# Reading a modelled interface on the RNA polymerase omega subunit

## The two chains and the site

Our target was the omega subunit of DNA-directed RNA polymerase from a Clostridiales bacterium, a small subunit of the bacterial enzyme that makes RNA.

The target's sequence: MIIEPTTSQLMDKVPDKFELILTVAKRARELRGGKDRLTIFEHPNNLTVAAEEVKEGLVKPAYKKNIISY

Against it we set a 75-residue minibinder, and this was the starting design: SGESLASLASQIAQLKSQLEELKEKAEESHQEAIEELLEFAEEAEEPAKKGEGSEEATRNSVKSLRFRVNILKSS

Backbone model:
Amino acid sequence: MIIEPTTSQLMDKVPDKFELILTVAKRARELRGGKDRLTIFEHPNNLTVAAEEVKEGLVKPAYKKNIISY
Amino acid sequence: SGESLASLASQIAQLKSQLEELKEKAEESHQEAIEELLEFAEEAEEPAKKGEGSEEATRNSVKSLRFRVNILKSS
């Protein structure tokens, strides 16, 4: 049985719990909208898939995506 | 196992109540994260209250939502 990424595993990637949850939620919404998964992990719930993508370092908070766009 | 859609909807309602309590205490910068979870909770709750959808899919939503709520409640 595949289980949820732990809080510790996720916090290692995004050390702020509110930023972590926002990142996971926005990614889950993208998956629901038809964007391709970045992980081979399969789960019927998009929040769980998005959390795994964050754990694997495949999805990052928006501020890291745009940090050098001045 | 035997959890009905009505029982699962009640569990989602409890999670929404916890999220509303967190939102009331949260700084403005933290509220968007909480609101996103509330939206996911409402999307799962509405069909379940009507007896619509899959018990299995709804149960998965409850588990995933609870895990995220617990992260926000952790210290």
């Amino acid at each position: 049985m595949i289980i949820e990424p732990t809080t510790s595993q996720l916090m290692d990637k995004v050390p702020d719990k509110f930023e972590l949850i926002l990142t996971v939620a926005k990614r889950a919404r993208e998956l629901r909208g038809g964007k391709d998964r970045l992980t081979i992990f399969e789960h019927p719930n998009n929040l769980t898939v998005a959390a795994e993508e964050v754990k694997e370092g495949l999805v990052k908070p928006a501020y890291k995506k745009n940090i050098i766009s001045y | 196992s035997g959890e009905s859609l009505a029982s699962l909807a009640s569990q989602i309602a409890q999670l929404k109540s916890q999220l509303e309590e967190l939102k009331e205490k949260a700084e403005e910068s933290h509220q968007e994260a909480i609101e996103e979870l509330l939206e996911f909770a409402e999307e799962a709750e509405e069909p379940a209250k009507k007896g619509e959808g899959s018990e299995e899919a709804t149960r998965n939503s409850v588990k995933s939502l609870r895990f995220r709520v617990n992260i926000l409640k952790s210290s």

No assay stands behind what follows: the structures and the outcomes alike were computed, not measured.

In the starting model, the binder used its second and third helices. Helix 2 lay along a greasy stretch of the target, Phe18, Ile21, Leu22 and Ala25, with the basic residues Lys26, Arg29 and Arg32 beside it. Helix 3 reached Glu4, Thr7 and Leu20 as well as the loop residues His43 and Asn45, and both helices met Leu47. Each step below made its swaps on the current lead, the best design up to that moment.

## Binder helix 2 over Ala25 and Leu47

We began with A33H/F40Q/F67M, which was predicted to destabilize the complex severely. In the lead, the binder's Phe40 packed against the target's Ala25, Ala28, Arg29 and Leu47, Ala33 sat on Phe18, Ile21 and Leu22, and Phe67 leaned on Glu4. The variant gave no reliable pose, so its new contacts can't be read. Polar glutamine is probably a poor stand-in for phenylalanine among those carbon-rich neighbors, but three swaps came together and the blame can't be divided.

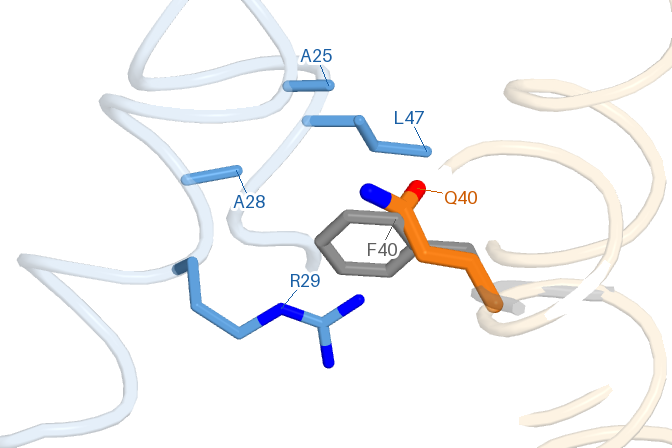
Close-up of F40Q, laid onto the earlier design's pose, with the old side chain in gray, the new one in orange and the target's Ala25, Ala28, Arg29 and Leu47 in blue. The close-ups each come from a single predicted structure, whose polar contacts are dashed; the text follows the consensus of the predictions, so the two can differ.

H30Q/F40M/T58A came next, and the modelled interface deteriorated. The binder's Met40 kept Ala25 and Leu47 but lost Ala28 and Arg29. Gln30 still packed on Phe18, as His30 had, and position 58 had no steady target contact before or after. Helix 3 also lost contacts with Glu4, His43 and Asn45. The loss may partly reflect the missing aromatic ring at position 40.

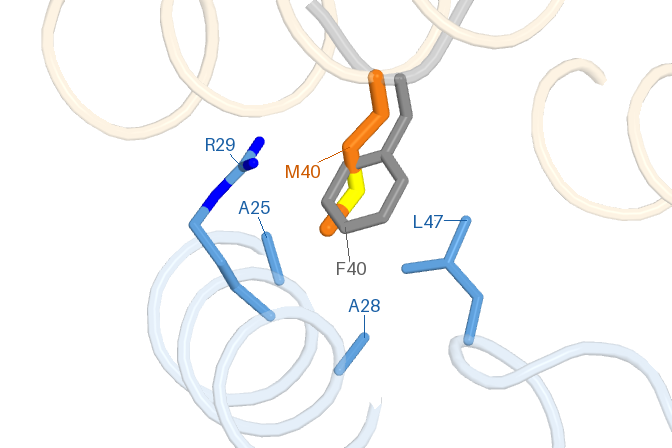
Close-up of F40M with the target's Ala25, Ala28, Arg29 and Leu47.

With E36M/R68K/L72M, the calculation again disfavored the variant. Binder Glu36 had paired with the target's Arg29; Met36 packed on Ala25, Lys26 and Arg29 without that salt bridge. Lys68 gave up Arg68's salt bridge with Glu4, though it kept Ile21 and gained Leu47, including a hydrogen bond to that residue's backbone. Met72 held Phe18, Ile21 and its own backbone's hydrogen bond to Lys17. Lost charge pairing, which also included Glu43 with Arg29, is a plausible reason.

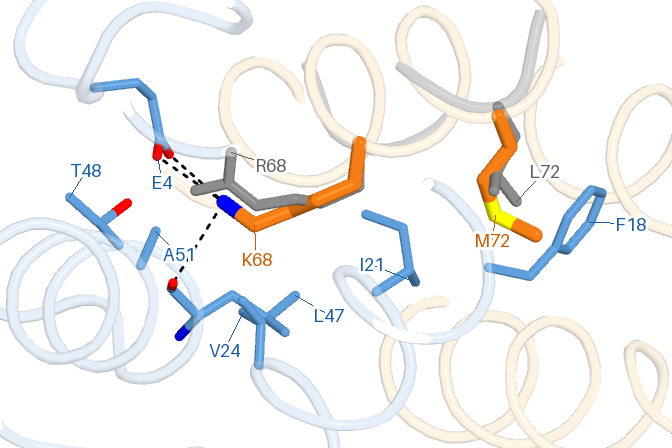
Close-up of R68K and L72M with the target's Glu4, Phe18, Ile21, Val24, Leu47, Thr48 and Ala51.

## The basic edge and its neighbors

The step E36Y/E43A/N60D was predicted to bind far more weakly. Tyr36 actually touched more of the target than Glu36 had, packing on Leu22, Ala25, Lys26 and Arg29 and hydrogen bonding to Arg29. Ala43, however, gave up salt bridges with Arg29 and Arg32, and Asp60 made only faint contact around His43 and Asn45. Removing two negative charges beside a basic edge probably hurt, even though the binder's Glu39 picked up Arg32.

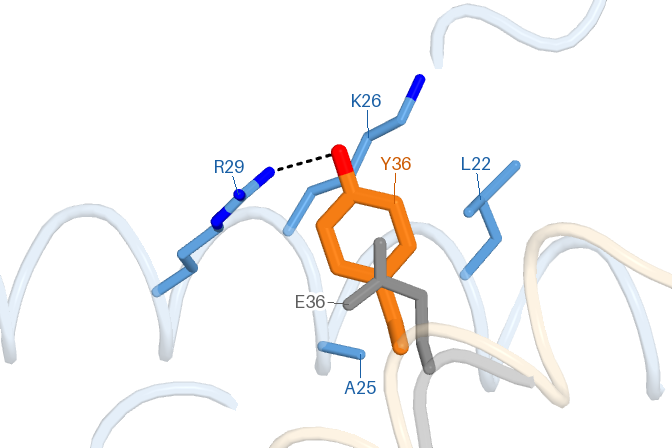
Close-up of E36Y with the target's Leu22, Ala25, Lys26 and Arg29.

Then came F40S/I71Q/S74W, and predicted binding was drastically reduced. The lead's Phe40 covered Ala25, Ala28, Arg29 and Leu47, its Ile71 packed on the target's Thr7, Leu20 and Ile21, and Ser74 used its backbone to hydrogen bond to Lys17. No dependable pose came back for the variant. Two greasy side chains had become polar, which likely contributed, but the tryptophan can't be ruled out.

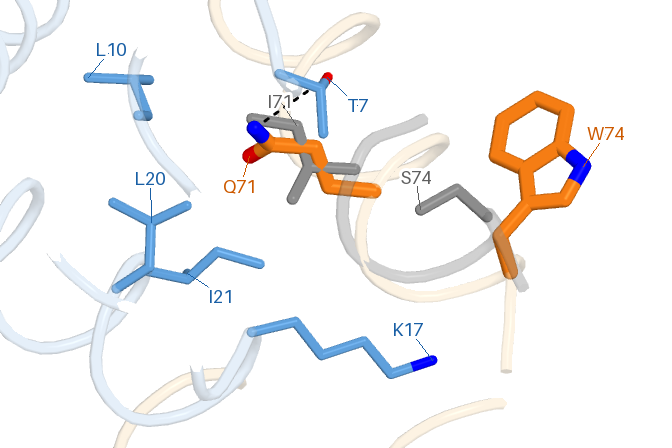
Close-up of I71Q and S74W with the target's Thr7, Leu10, Lys17, Leu20 and Ile21.

H30Q/F40Y/R68L was predicted to stabilize the complex, a clear gain, and all three swaps were carried forward. Tyr40 kept Ala28 and Leu47 while dropping Ala25 and Arg29. Leu68 lost the salt bridge with Glu4 but packed on both Ile21 and Leu47, and the binder's Phe67 newly reached Thr7 and Leu10. Gln30 stayed on Phe18. Greasy contact at position 68 may have outweighed the lost charge pair, though no variant separates it from the other swaps.

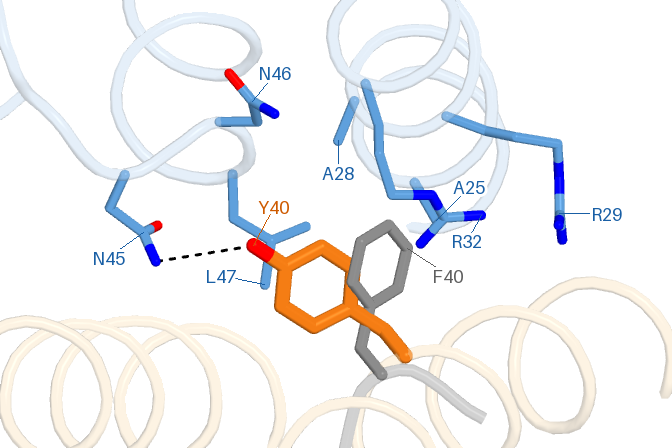
Close-up of F40Y with the target's Ala25, Ala28, Arg29, Arg32, Asn45, Asn46 and Leu47.

On this new lead we tried E36F/S64A/L72A, and the modelled interface deteriorated. Phe36 spread over Leu22, Ala25, Lys26 and Arg29 but lost the salt bridge with Arg29. Ala64 kept Leu47 without Ser64's hydrogen bond to Asn45. Ala72 kept its backbone hydrogen bond to Lys17 but no longer packed on Lys17, Phe18 or Ile21. The small alanine at 72 plausibly left that greasy patch less covered, one of several losses here.

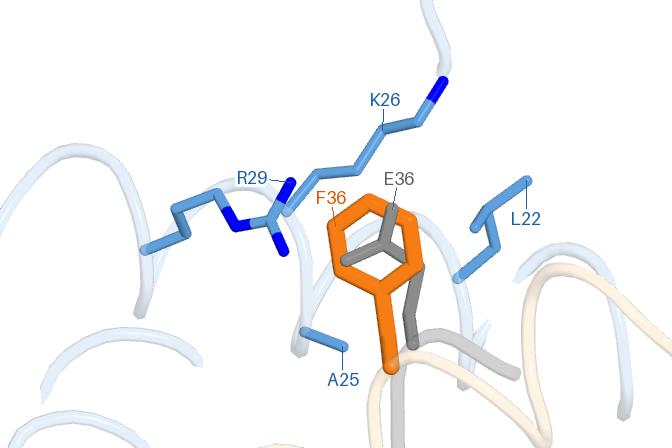
Close-up of E36F with the target's Leu22, Ala25, Lys26 and Arg29.

Q30M/E36W/N60T was strongly disfavored by the calculation. Before the swaps, binder Gln30 packed on Phe18, Glu36 paired with Arg29, and Asn60 rested on His43 and Asn45. The model offered no trustworthy arrangement afterward. Tryptophan can't replace glutamate's charge opposite Arg29, but the contacts can't say which swap mattered most.

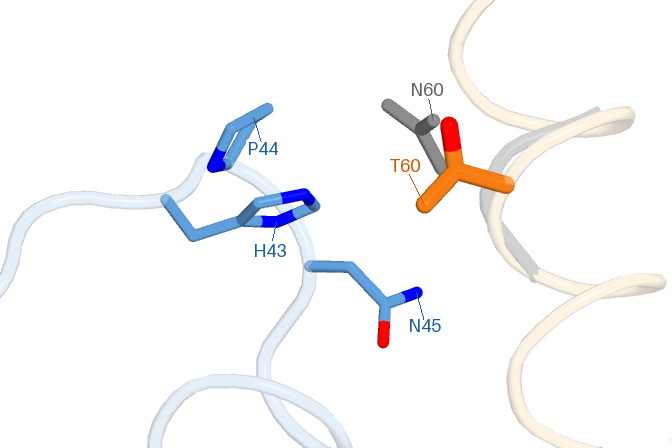
Close-up of N60T, laid onto the earlier design's pose, with the target's His43, Pro44 and Asn45.

## Helix 2 beside Ile21 and Lys26

For A33G/E36R/S61N, predicted binding improved plainly, and the trio became part of the current lead. The contacts don't explain why. Gly33 only grazed Ile21, Leu22 and Ala25, where Ala33 had packed on Phe18, Ile21 and Leu22. Arg36 lay against Lys26 with its positive charge close to that of Arg29, normally an unfavorable pairing. Asn61 preserved Ser61's hydrogen bond to Asn45, and the binder's Leu68 gained Val24, while Glu32 lost its salt bridge with Lys26.

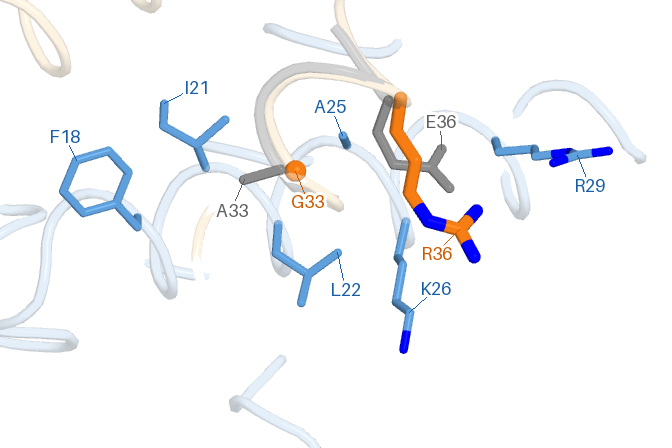
Close-up of E36R and A33G with the target's Phe18, Ile21, Leu22, Ala25, Lys26 and Arg29.

R36Q/Y40H/S74G left predicted binding essentially unchanged, so the lead stayed as it was. Gln36 made only light contact with Leu22, Ala25, Lys26 and Arg29. His40 packed on Ala25, Ala28, Arg29 and Leu47 and hydrogen bonded to the backbone of Ala25, a fuller set than Tyr40's contact with Leu47. Gly74 kept the backbone hydrogen bond to Lys17, as expected of a bond that needs no side chain. Salt bridges from Glu32 to Lys26 and Glu43 to Arg29 also appeared, yet the longer contact list brought no predicted gain.

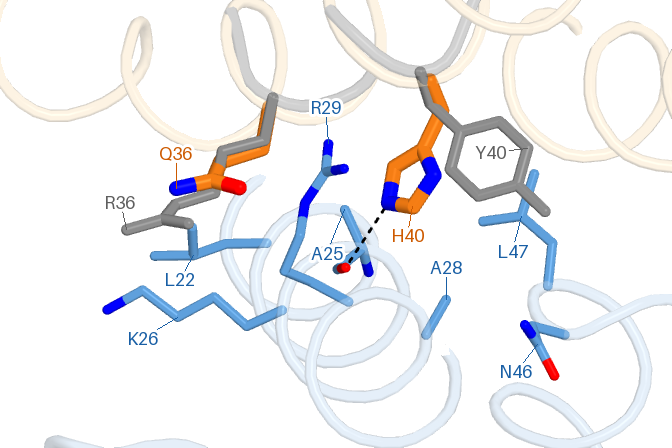
Close-up of Y40H and R36Q with the target's Leu22, Ala25, Lys26, Ala28, Arg29, Asn46 and Leu47.

The step G33I/L37E/N60Y was predicted to destabilize the complex heavily. In the lead, binder Leu37 packed on the target's Ile21, Gly33 skimmed the same region, and Asn60 packed on Asn45. The variant had no pose worth interpreting. A charged glutamate facing Ile21 is a likely problem, although the bulkier residues at 33 and 60 arrived with it.

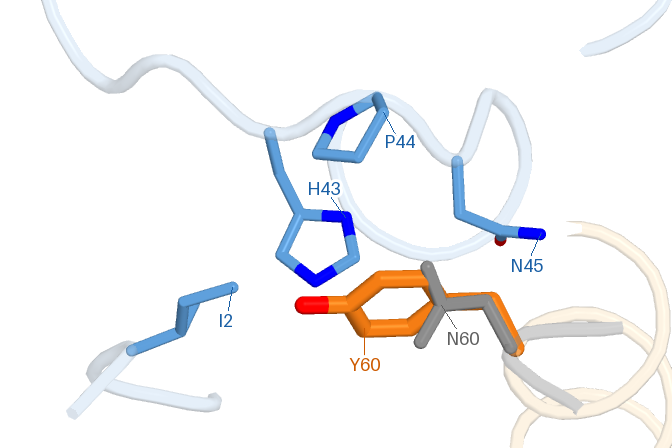
Close-up of N60Y, laid onto the earlier design's pose, with the target's Ile2, His43, Pro44 and Asn45.

Q30E/E55P/K63R made little difference: the complex was predicted to be about as stable as before, and nothing was carried forward. Glu30 still packed on Phe18, and position 55 remained without steady target contact. Arg63 formed a salt bridge with the target's Glu4 where Lys63 had none, and Glu43 regained Arg29. Opposite charges explain the new pairs, but they earned no predicted advantage.

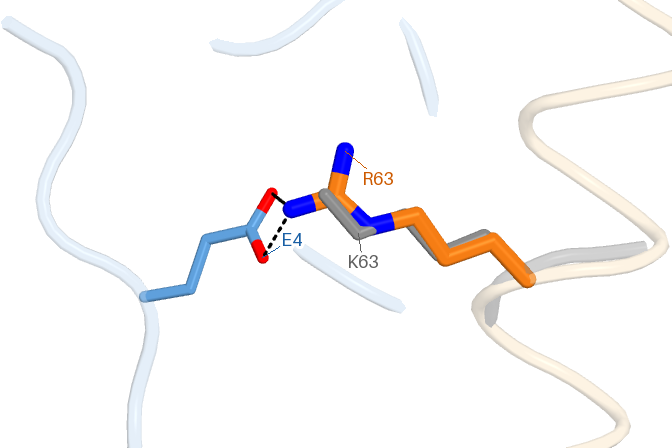
Close-up of K63R with the target's Glu4.

## Helix 3 between Thr7 and Leu47

With L37E/N60Y/I71Y, the variant was predicted to bind much more weakly. Leu37 had packed on Ile21, Asn60 on Asn45, and Ile71 on Thr7, Leu20 and Ile21. No confident placement survived to show what replaced them. Putting charge at 37 again removed a greasy partner for Ile21, while the larger, more polar tyrosine at 71 may have added to the trouble.

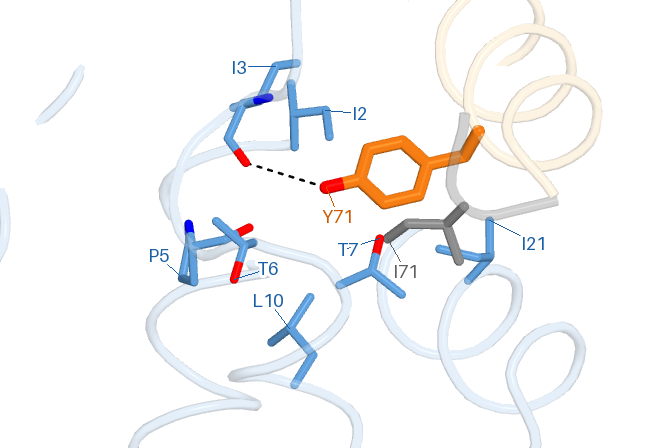
Close-up of I71Y with the target's Ile2, Ile3, Pro5, Thr6, Thr7, Leu10 and Ile21.

G33A/Y40L/L68P caused the modelled interface to deteriorate sharply. Ala33 recovered Phe18, Ile21 and Leu22, and Leu40 held Ala25 and Leu47. Pro68 kept only Ile21, losing Val24 and Leu47. Glu32 and Glu43 even gained salt bridges with Lys26 and Arg29. Since proline is poorly tolerated within a helix, L68P is a reasonable suspect, but not an isolated one.

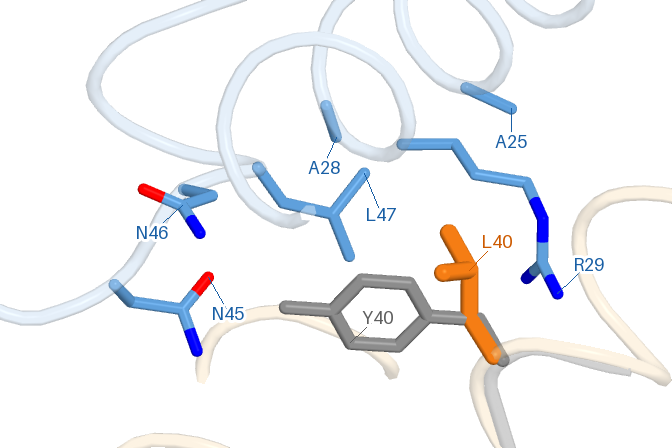
Close-up of Y40L with the target's Ala25, Ala28, Arg29, Asn45, Asn46 and Leu47.

Y40W/N61I/K63L was disfavored by the calculation. Trp40 packed broadly on Ala28, Arg29, Arg32 and Leu47, and Leu63 just brushed Glu4. Ile61 gave up the hydrogen bond to the target's Asn45 that Asn61 had made, keeping only light contact. A greasy side chain can't replace that polar interaction, which may help explain the result despite Trp40's wider reach.

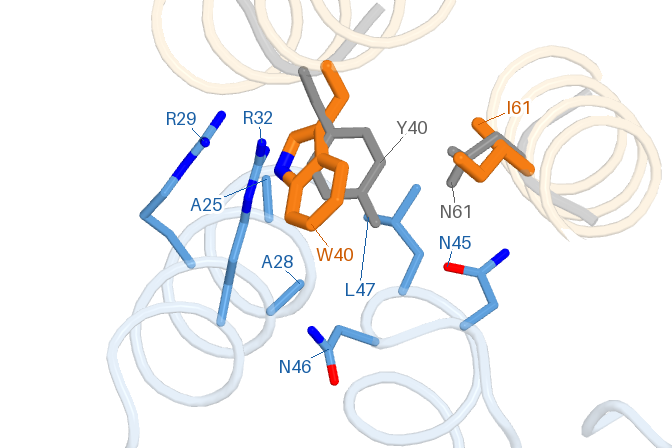
Close-up of Y40W and N61I with the target's Ala25, Ala28, Arg29, Arg32, Asn45, Asn46 and Leu47.

N61L/L65W/L72Y was predicted to weaken binding greatly. The lead's Asn61 hydrogen bonded to Asn45, Leu65 packed on Leu47, and Leu72 packed on Phe18 and Ile21 while its backbone held Lys17. The variant yielded no usable pose. Leucine at 61 can't supply the polar contact, and the two larger rings may have fitted badly, but their effects remain entangled.

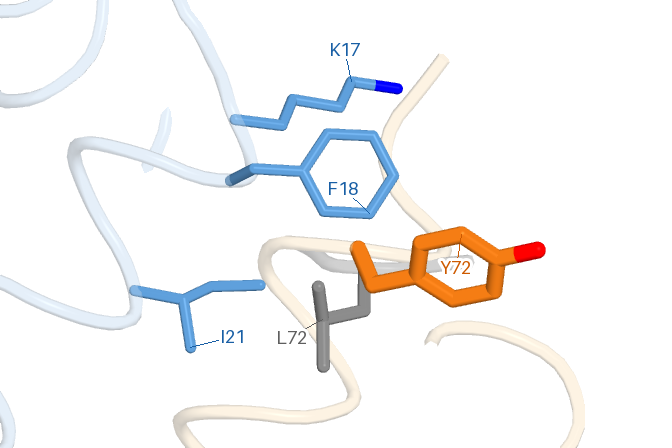
Close-up of L72Y with the target's Lys17, Phe18 and Ile21.

## What this target wants from a binder

That was the end of the series. The overall best was the lead set by A33G/E36R/S61N, built on H30Q/F40Y/R68L, and it was predicted to bind more tightly than the start.

The best design's sequence: SGESLASLASQIAQLKSQLEELKEKAEESQQEGIERLLEYAEEAEEPAKKGEGSEEATRNNVKSLRFLVNILKSS

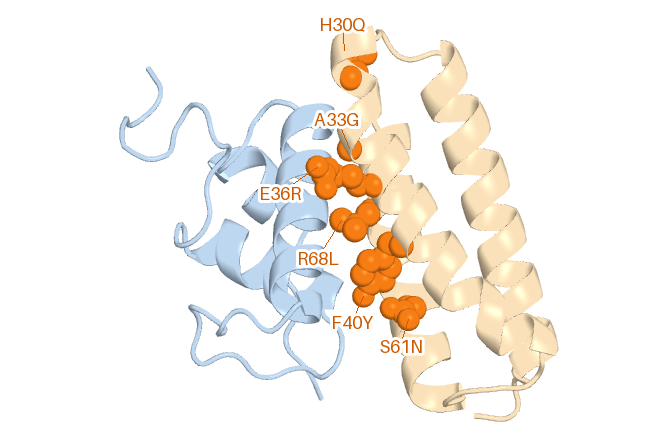
The whole complex, with the target in pale blue, the binder in pale orange and the side chains that differ from the start as orange spheres.

The predictions favor a greasy core on the binder: Leu37, Leu65, Leu68, Ile71 and Leu72, set against Ile21, Leu47 and their neighbors. Charge at 37, polar groups at 71, proline at 68 and every replacement tried at 72 appeared only in losing steps. Position 40 favors tyrosine, with histidine about level in its combination; serine, glutamine, methionine, leucine and tryptophan all came with losses.

Near the basic edge, position 36 seems to want a polar or charged side chain. Methionine, phenylalanine, tyrosine and tryptophan there all accompanied losses, however much they touched. Arginine's success remains unexplained, so it is no general license to place positive charge beside Arg29. Keeping Glu43 looks prudent. At 61, a small polar residue that can hydrogen bond to Asn45 is favored over a greasy one, and Asn60 is best left alone.

Most swaps traveled in threes, so these are leanings rather than isolated effects. The broader lesson is that more contacts did not reliably mean better predicted binding: the kind of side chain mattered as well.